The target was a bacterial DUF3793 family protein.

Target sequence: MSTCCLNELLIRYSAPTLAGIKTGNLFAVTKRLDKNLKKSIAQFNFQANQKNIRLIPIKCQANRTLLYIYRPKFLEQDFRCKTCKYFLGNLGYPVEKASACLREYISRLSKSHEFLHEIGFFLGYPAEDVIGFIKRGPKEAKCNATWLVYSDVTRAQHTAKTYKTCSKIYYTNWQKGRSIESLTVPI

Starting minibinder: SWLEDYDAAERDRKALQRQLRAVRESGDTSPAAQREIERLKNEIIEAEVRMGDALEEAQTGANQ

This is the structural model for those sequences.
């Protein structure tokens, strides 16, 4: 995959993280993690150095690669949440450091046939909503605001609208020629 | 293990980034300094690729 193709996917699927208003985003590329994709990822990370943002592959399949983009400082802040620490700690995660939890998640994902829904903690969704989904299932959700909501519907709908507006603005600016570098907000 | 490879590549990347920062902050704009900056940029990209290799190794081995 060329760097240009990856950049379009980043704009389409991770604008809130690029804008610095969300902890992380997740998206798939419809190819395996080949040398060209690895180089494109490396080039993004190089240009984003010092901006508090990282792009990594977390699931590698024969015809798709799942990419995770995130703000390390925001992830660390999110993982100070007592509800998050308690839930992940009971699952055996090394909750003293968010980075260690992320590496543990990747390791578990490599051994699993199914997707692990605790990814919601790494995307910046409210801990109560992530836990609600895991424990109660989708039928008990109060609404869908990009994620399944079990707690504060009004706040979730406002947040989802903000993310959607951000994504529209970002795609328009990218189509008008703004570079991914200029659209990646330093934190 | 893939984790050891990942951690080693990450340490290398961080060390190379410190070296690159030092050259940039030295104020040296000579052609030799510019060649060193370009060498360091290429080595940083290669270290990032090795981090990706380690993550792929962890996942592809499970799928084979």
């Amino acid at each position: 995959m060329s760097t240009c193709c990856l950049n379009e996917l980043l704009i389409r699927y991770s604008a809130p993280t690029l804008a610095g208003i969300k902890t992380g985003n997740l998206f798939a590329v419809t190819k395996r993690l080949d040398k060209n994709l690895k180089k494109s990822i490396a080039q993004f990370n190089f240009q984003a150095n010092q901006k508090n943002i990282r792009l990594i592959p977390i699931k590698c399949q024969a015809n798709r690669t799942l990419l995770y983009i995130y703000r390390p400082k925001f992830l660390e802040q999110d993982f100070r949440c007592k509800t998050c620490k308690y839930f992940l700690g009971n699952l055996g995660y090394p909750v003293e450091k968010a980075s260690a939890c992320l590496r543990e998640y990747i390791s578990r994902l490599s051994k699993s046939h199914e997707f692990l829904h605790e990814i919601g903690f790494f995307l910046g969704y409210p801990a109560e909503d992530v836990i609600g989904f895991i424990k109660r299932g989708p039928k008990e959700a109060k609404c869908n605001a990009t994620w399944l909501v079990y707690s504060d519907v009004t706040r979730a709908q406002h947040t989802a609208k903000t993310y959607k507006t951000c994504s529209k603005i970002y795609y328009t600016n990218w189509q008008k020629g703004r570079s991914i570098e200029s659209l990646t907000v330093p934190i | 293990s893939w984790l050891e490879d990942y951690d080693a590549a990450e340490r290398d990347r961080k060390a190379l980034q410190r070296q690159l920062r030092a050259v940039r902050e030295s104020g040296d704009t000579s052609p030799a300094a510019q060649r060193e900056i370009e060498r360091l940029k290429n080595e940083i990209i290669e270290a990032e690729v090795r981090m990706g290799d380690a993550l792929e190794e962890a996942q592809t081995g499970a799928n084979q």

All structures and rankings here came from computed predictions of the interface, not from measurements.

Round 1 changed Q17P in the binder's first helix, where the glutamine had hydrogen-bonded to and rested against target N49. The variant ranked worse than the starting design, which remained the reference, and could not be placed reliably on the target. Proline cannot make that hydrogen bond and probably also strained the helix.

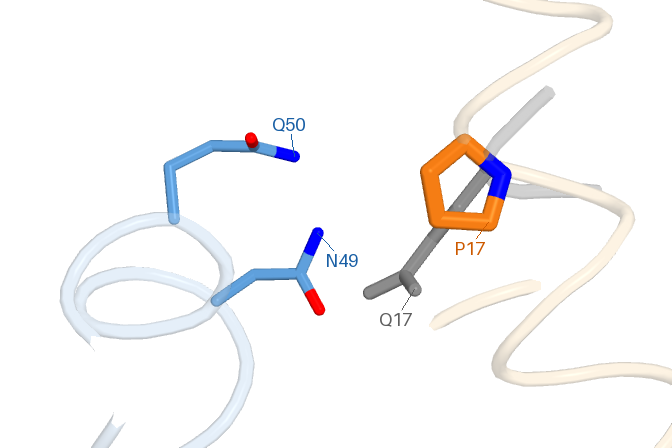
Q17P near target N49 and Q50, with the old side chain gray, the new one orange and target residues blue. Each close-up shows one of several predicted models, with close polar atoms joined by dashes; the text goes by what most predictions agree on, which may be fewer bonds.

Round 2 tried W2N near the binder's N terminus, replacing a tryptophan that lay against target S107. It ranked worse and was dropped. The prediction left the binding arrangement uncertain, so there were no contacts to explain the decline.

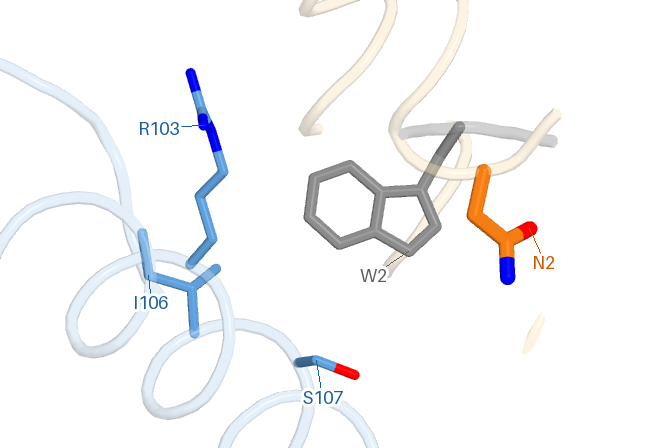
W2N with target R103, I106 and S107.

Round 3 paired Y6F with Q59E. Binder Y6 had leaned on target R103, while Q59, in the second helix, hydrogen-bonded to the backbone of target I58 and touched K59, C60 and S110. The pair ranked below the reference and gave no dependable complex. Both changes removed a hydrogen-bond donor, but their effects could not be separated.

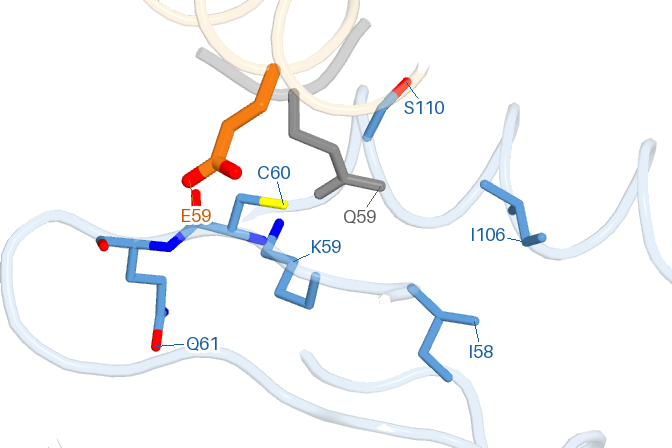
Q59E, overlaid on the earlier pose, with target I58, K59, C60 and S110.

Round 4 introduced G52W in the second helix, where glycine had only grazed target L33 and K38. This design ranked far better and became the reference. The tryptophan settled against target K38, I41, I56 and P57, probably filling a largely hydrophobic space that glycine had left empty. That apparently outweighed the loss of binder L3's contact with target R103 and of binder L55's with target P57 and I106.

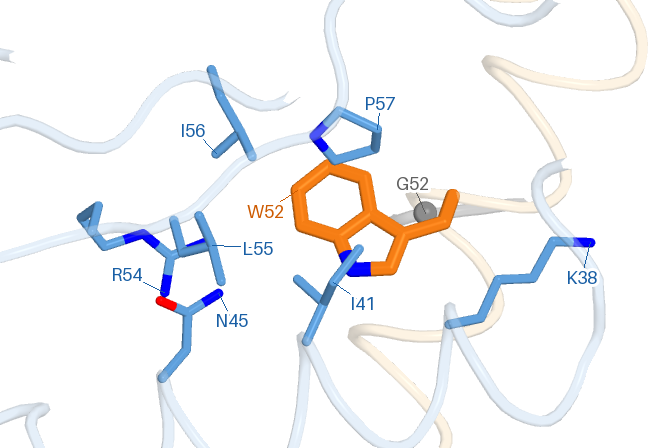
G52W among target K38, I41, I56 and P57.

Round 5 combined L3Q and E56L. Binder L3 had been just brushing target R103, and E56 lay against target K38 in a salt bridge. The result ranked far worse, with no trustworthy placement. Losing the charge pair was a plausible cause, though L3Q may have contributed.

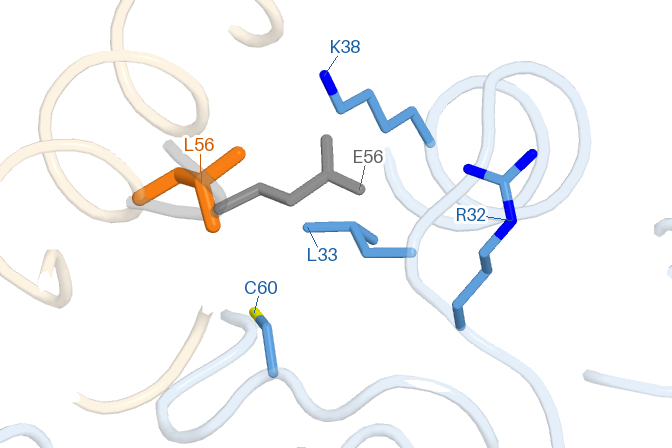
E56L near target R32, L33 and K38.

Round 6 made E48Q and W52Q. Binder E48 had touched target A42, hydrogen-bonded to N45 and formed a salt bridge with R54, while W52 occupied the patch around target I41 and P57. The reference ranked far better than this variant, whose position on the target was unresolved. A charge and a large nonpolar surface had gone together, and either could have mattered.

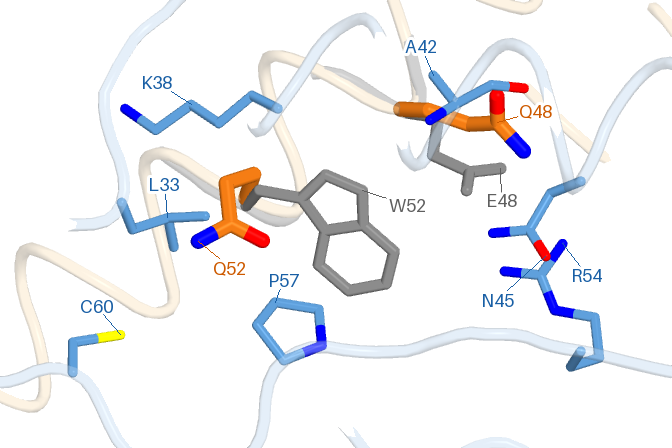
W52Q and E48Q, overlaid on the earlier pose, with target K38, A42, N45, R54 and P57.

Round 7 tested V49W, at a second-helix valine nestled against target K38 and K39. It ranked far worse and was discarded. The binder adopted a different pose, with W49 against target K59, Q61, R64, T65 and L66. The original spot probably had too little room for so large a ring.

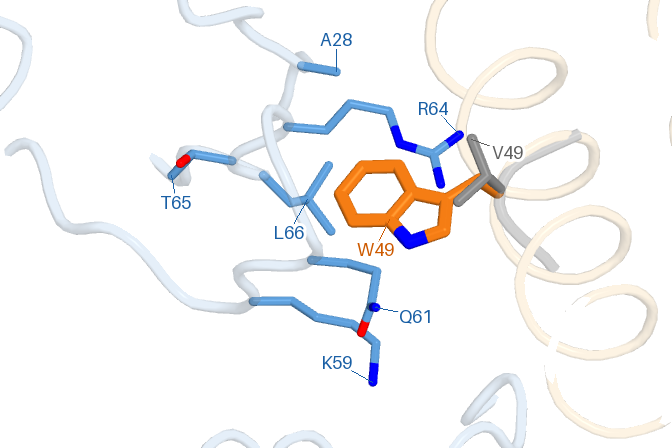
V49W, with the old binder overlaid on the new pose, near target K59, Q61, R64, T65 and L66.

Round 8 brought D53E and Q59H. Binder D53 had formed a salt bridge with target K38, and Q59 hydrogen-bonded to the backbone of target I58 and C60 while touching K59 and S110. Together they ranked worse. E53 still touched K38 but without the salt bridge, and H59 kept the packing and the C60 bond but lost the one to I58. Either polar loss might have accounted for the decline.

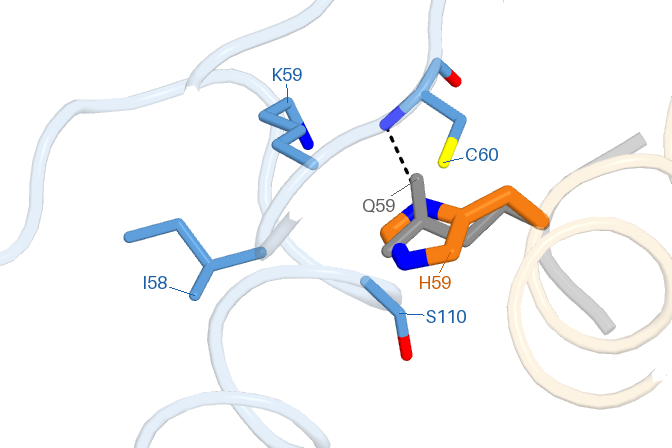
Q59H beside target I58, K59, C60 and S110.

Round 9 used D7E to lengthen a first-helix aspartate that was salt-bridged to target R103. The ranking worsened, and the reference stood. Glutamate hardly reached into contact with the arginine despite carrying the same charge, suggesting that the shorter side chain positioned its carboxylate better.

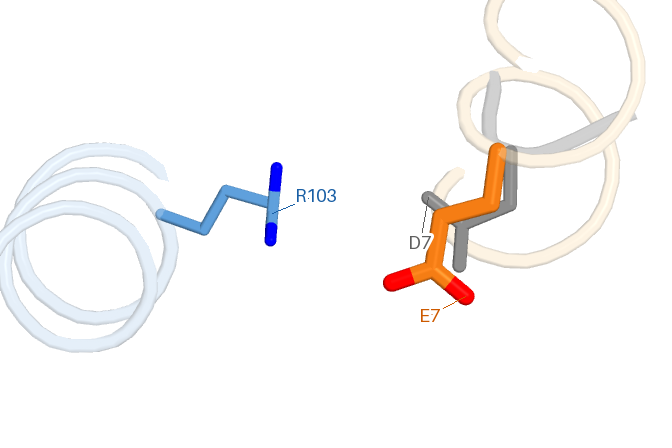
D7E and target R103.

Round 10 joined K41W with W52V. Binder K41 had rested on target F46, and W52 on target K38, I41, I56 and P57. This variant ranked far worse and yielded no reliable complex. Valine was probably too small to fill the tryptophan's space, although the added bulk at binder position 41 could also have interfered.

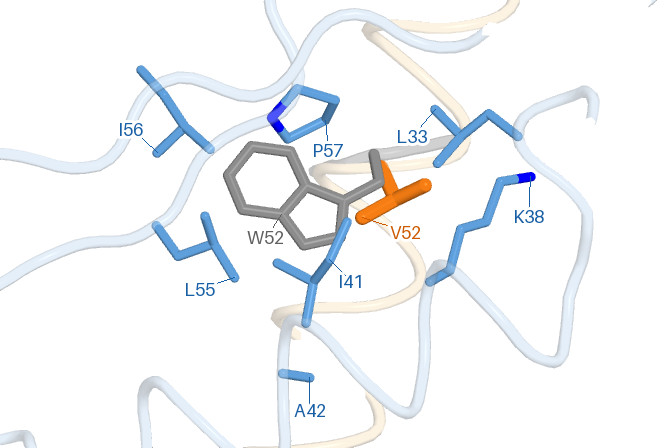
W52V, overlaid on the earlier pose, with target K38, I41, I56 and P57.

Round 11 made R13M and L20F in the first helix. Binder R13 had sat close to the similarly charged target R54, and L20 against target F46. The pair ranked better and was carried forward as the reference. M13 touched R54 lightly, while F20 kept the F46 contact. Relief of charge repulsion, better packing between aromatic rings, or both could have supplied the gain.

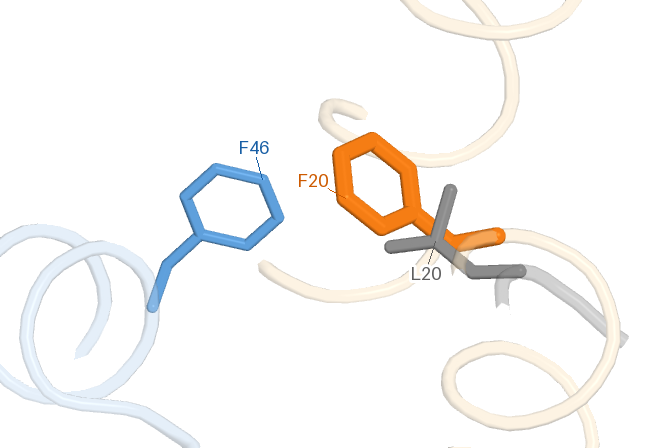
L20F beside target F46.

Round 12 tried Q17H with E48Y. Binder Q17 was by then only skimming target N49, whereas E48 held its contacts with target A42, N45 and R54. The ranking was about the same, so the reference was kept. H17 hydrogen-bonded to N49 and touched F46, and Y48 packed against A42 and N45 without the glutamate's polar bonds. Binder E10 picked up a salt bridge with R54, and binder Y6 and I45 touched target R103 and Q43, respectively. These gains may have offset the losses.

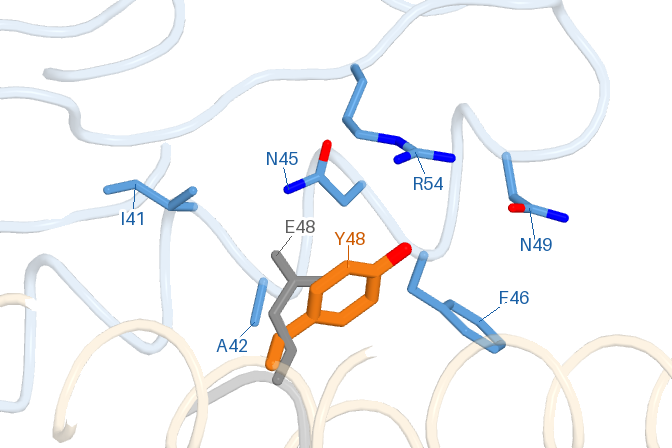
E48Y with target A42, N45, F46, N49 and R54.

Round 13 changed W2S, removing the ring that lay against target S107. The design ranked better and took over as the reference. Serine made no lasting target contact, but binder L3 now reached S107. Binder D53 and L55 also packed against target K38 and P57, respectively, while binder I45 left target A42. The benefit may have come from this resettling, though the contacts did not explain why serine helped when asparagine, in an earlier design, had not.

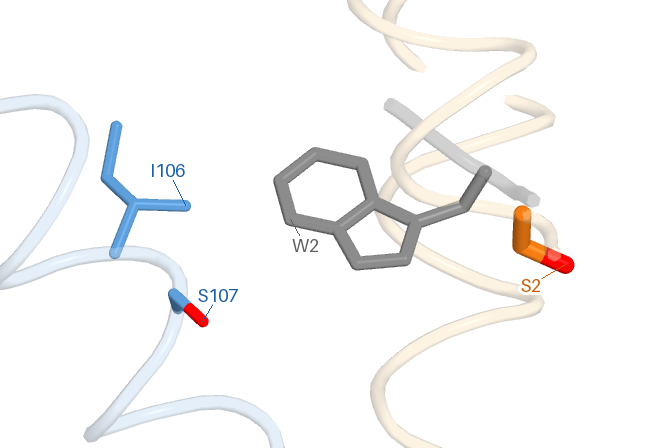
W2S near target I106 and S107.

Round 14 tested Q59Y, at the glutamine that bonded to the backbone of target I58 and C60 and touched K59 and S110. It ranked about level with the reference and was not adopted. Tyrosine kept the I58 bond, lost the C60 bond and added packing against target I58 and L109, apparently an even trade.

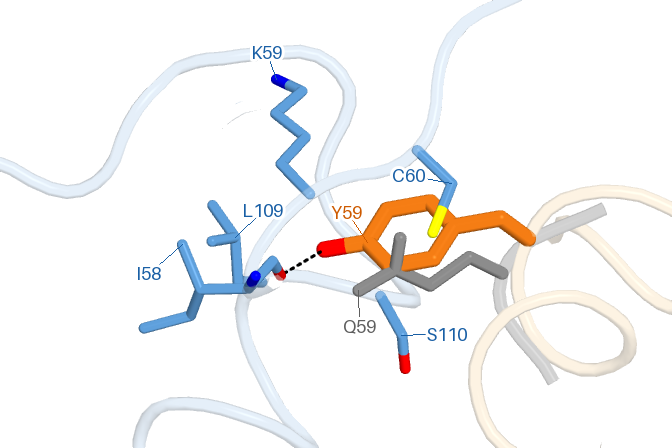
Q59Y among target I58, K59, C60, L109 and S110.

Round 15 made V49S, where the valine had rested on target K38. This one ranked worse. Serine held no consistent target contact, and binder D53 stopped packing against K38 as well. Valine's nonpolar branches probably suited the hydrocarbon stem of that lysine better than a small polar group did.

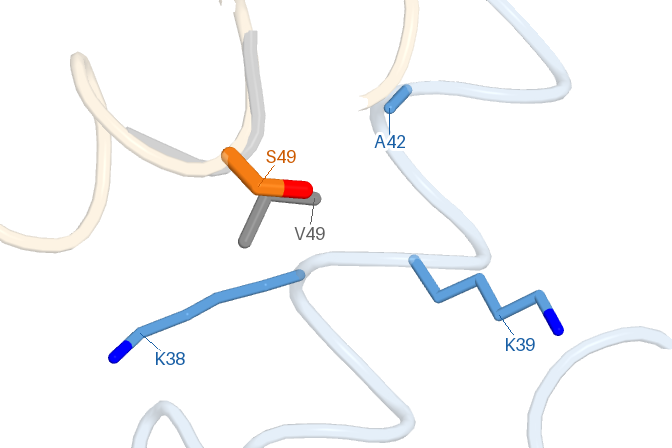
V49S near target K38, K39 and A42.

Round 16 reversed a charge with E48K, at the glutamate that touched target A42 and bonded to N45 and R54. The variant ranked far worse, and no dependable pose emerged. Lysine would have replaced an attraction to R54 with repulsion, a likely reason for so large a drop.

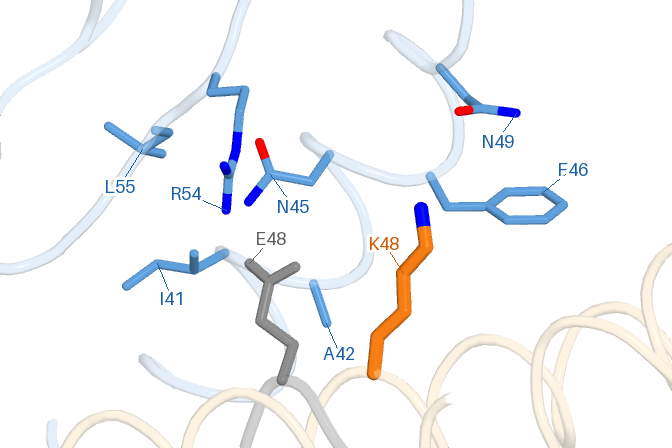
E48K with target A42, N45 and R54.

Round 17 coupled Q17W with E48T. Binder Q17 had been hydrogen-bonded to target N49, and E48 engaged target A42, N45 and R54. The combination ranked worse than the reference. W17 lay against F46 and N49 without a hydrogen bond, and T48 retained only A42. Binder L55 gained contact with target C60, while D53 lost its packing on target K38. The added packing seemingly failed to cover the missing polar bonds.

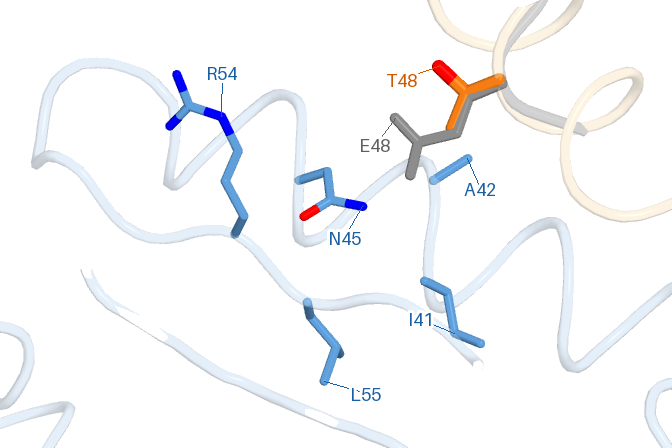
E48T with target A42, N45 and R54.

Round 18 shortened two side chains with V49G and E56D. Binder V49 had touched target K38, and E56 formed salt bridges with target R32 and K38. The design ranked far worse and was set aside. G49 made no persistent contact, and D56 reached only R32. Binder I45 and L55 gained packing, but binder I44, E48 and D53 lost interactions with target F46, R54 and K38, respectively. A looser hold around K38 was a plausible cause, and glycine may also have weakened the helix.

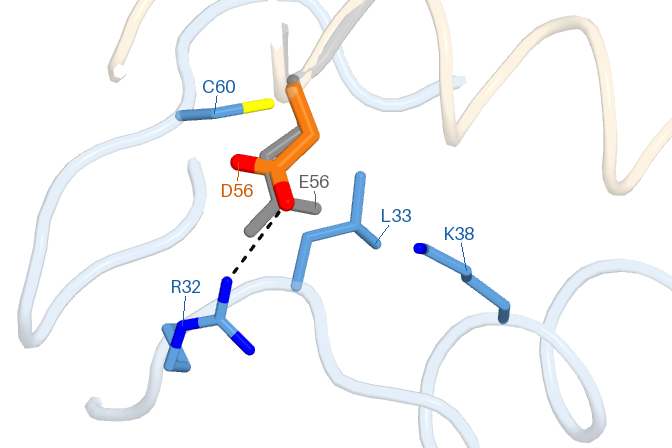
E56D near target R32, L33 and K38.

The best design came from round 13 and carried G52W, R13M, L20F and W2S. It ranked far better than the start, and its interface was predicted with confidence.

Final sequence: SSLEDYDAAERDMKALQRQFRAVRESGDTSPAAQREIERLKNEIIEAEVRMWDALEEAQTGANQ

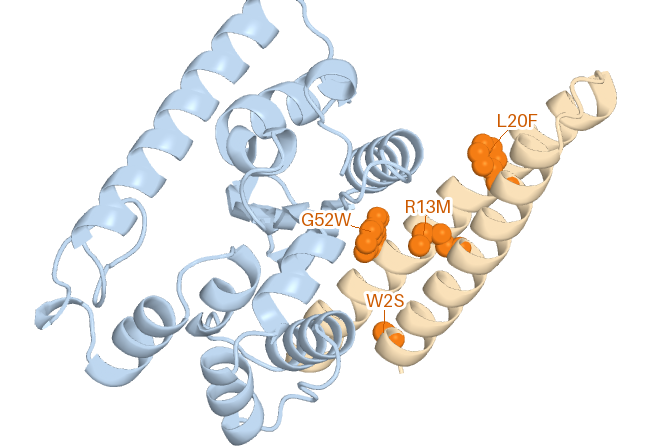
The final complex, with the target pale blue, the binder pale orange and the side chains that differ from the start as orange spheres.

For this target, the predictions favored above all a large aromatic side chain at binder position 52, where tryptophan covered target K38, I41, I56 and P57. Beside it, position 49 did best with a modest hydrophobe, valine, against target K38. The target's basic residues were matched by binder acids of suitable length: D7 for R103, E48 for R54, D53 for K38, and E56 for R32 and K38.

Around that core, the favored design had an uncharged M13 near target R54, and F20, K41 and I44 gathered on target F46. Binder Q17 hydrogen-bonded to target N49, and Q59 to the backbone of target I58 and C60, with tyrosine ranking about as well at 59. Position 2 needed no direct contact, although the choice of residue still mattered.

The predictions argued against proline at binder position 17, a positive charge facing target R54, and either a bulky ring or a very small residue at 49. Designs that shrank W52 or altered the length of D7, D53 or E56 also ranked worse, though of these only D7E was tested alone.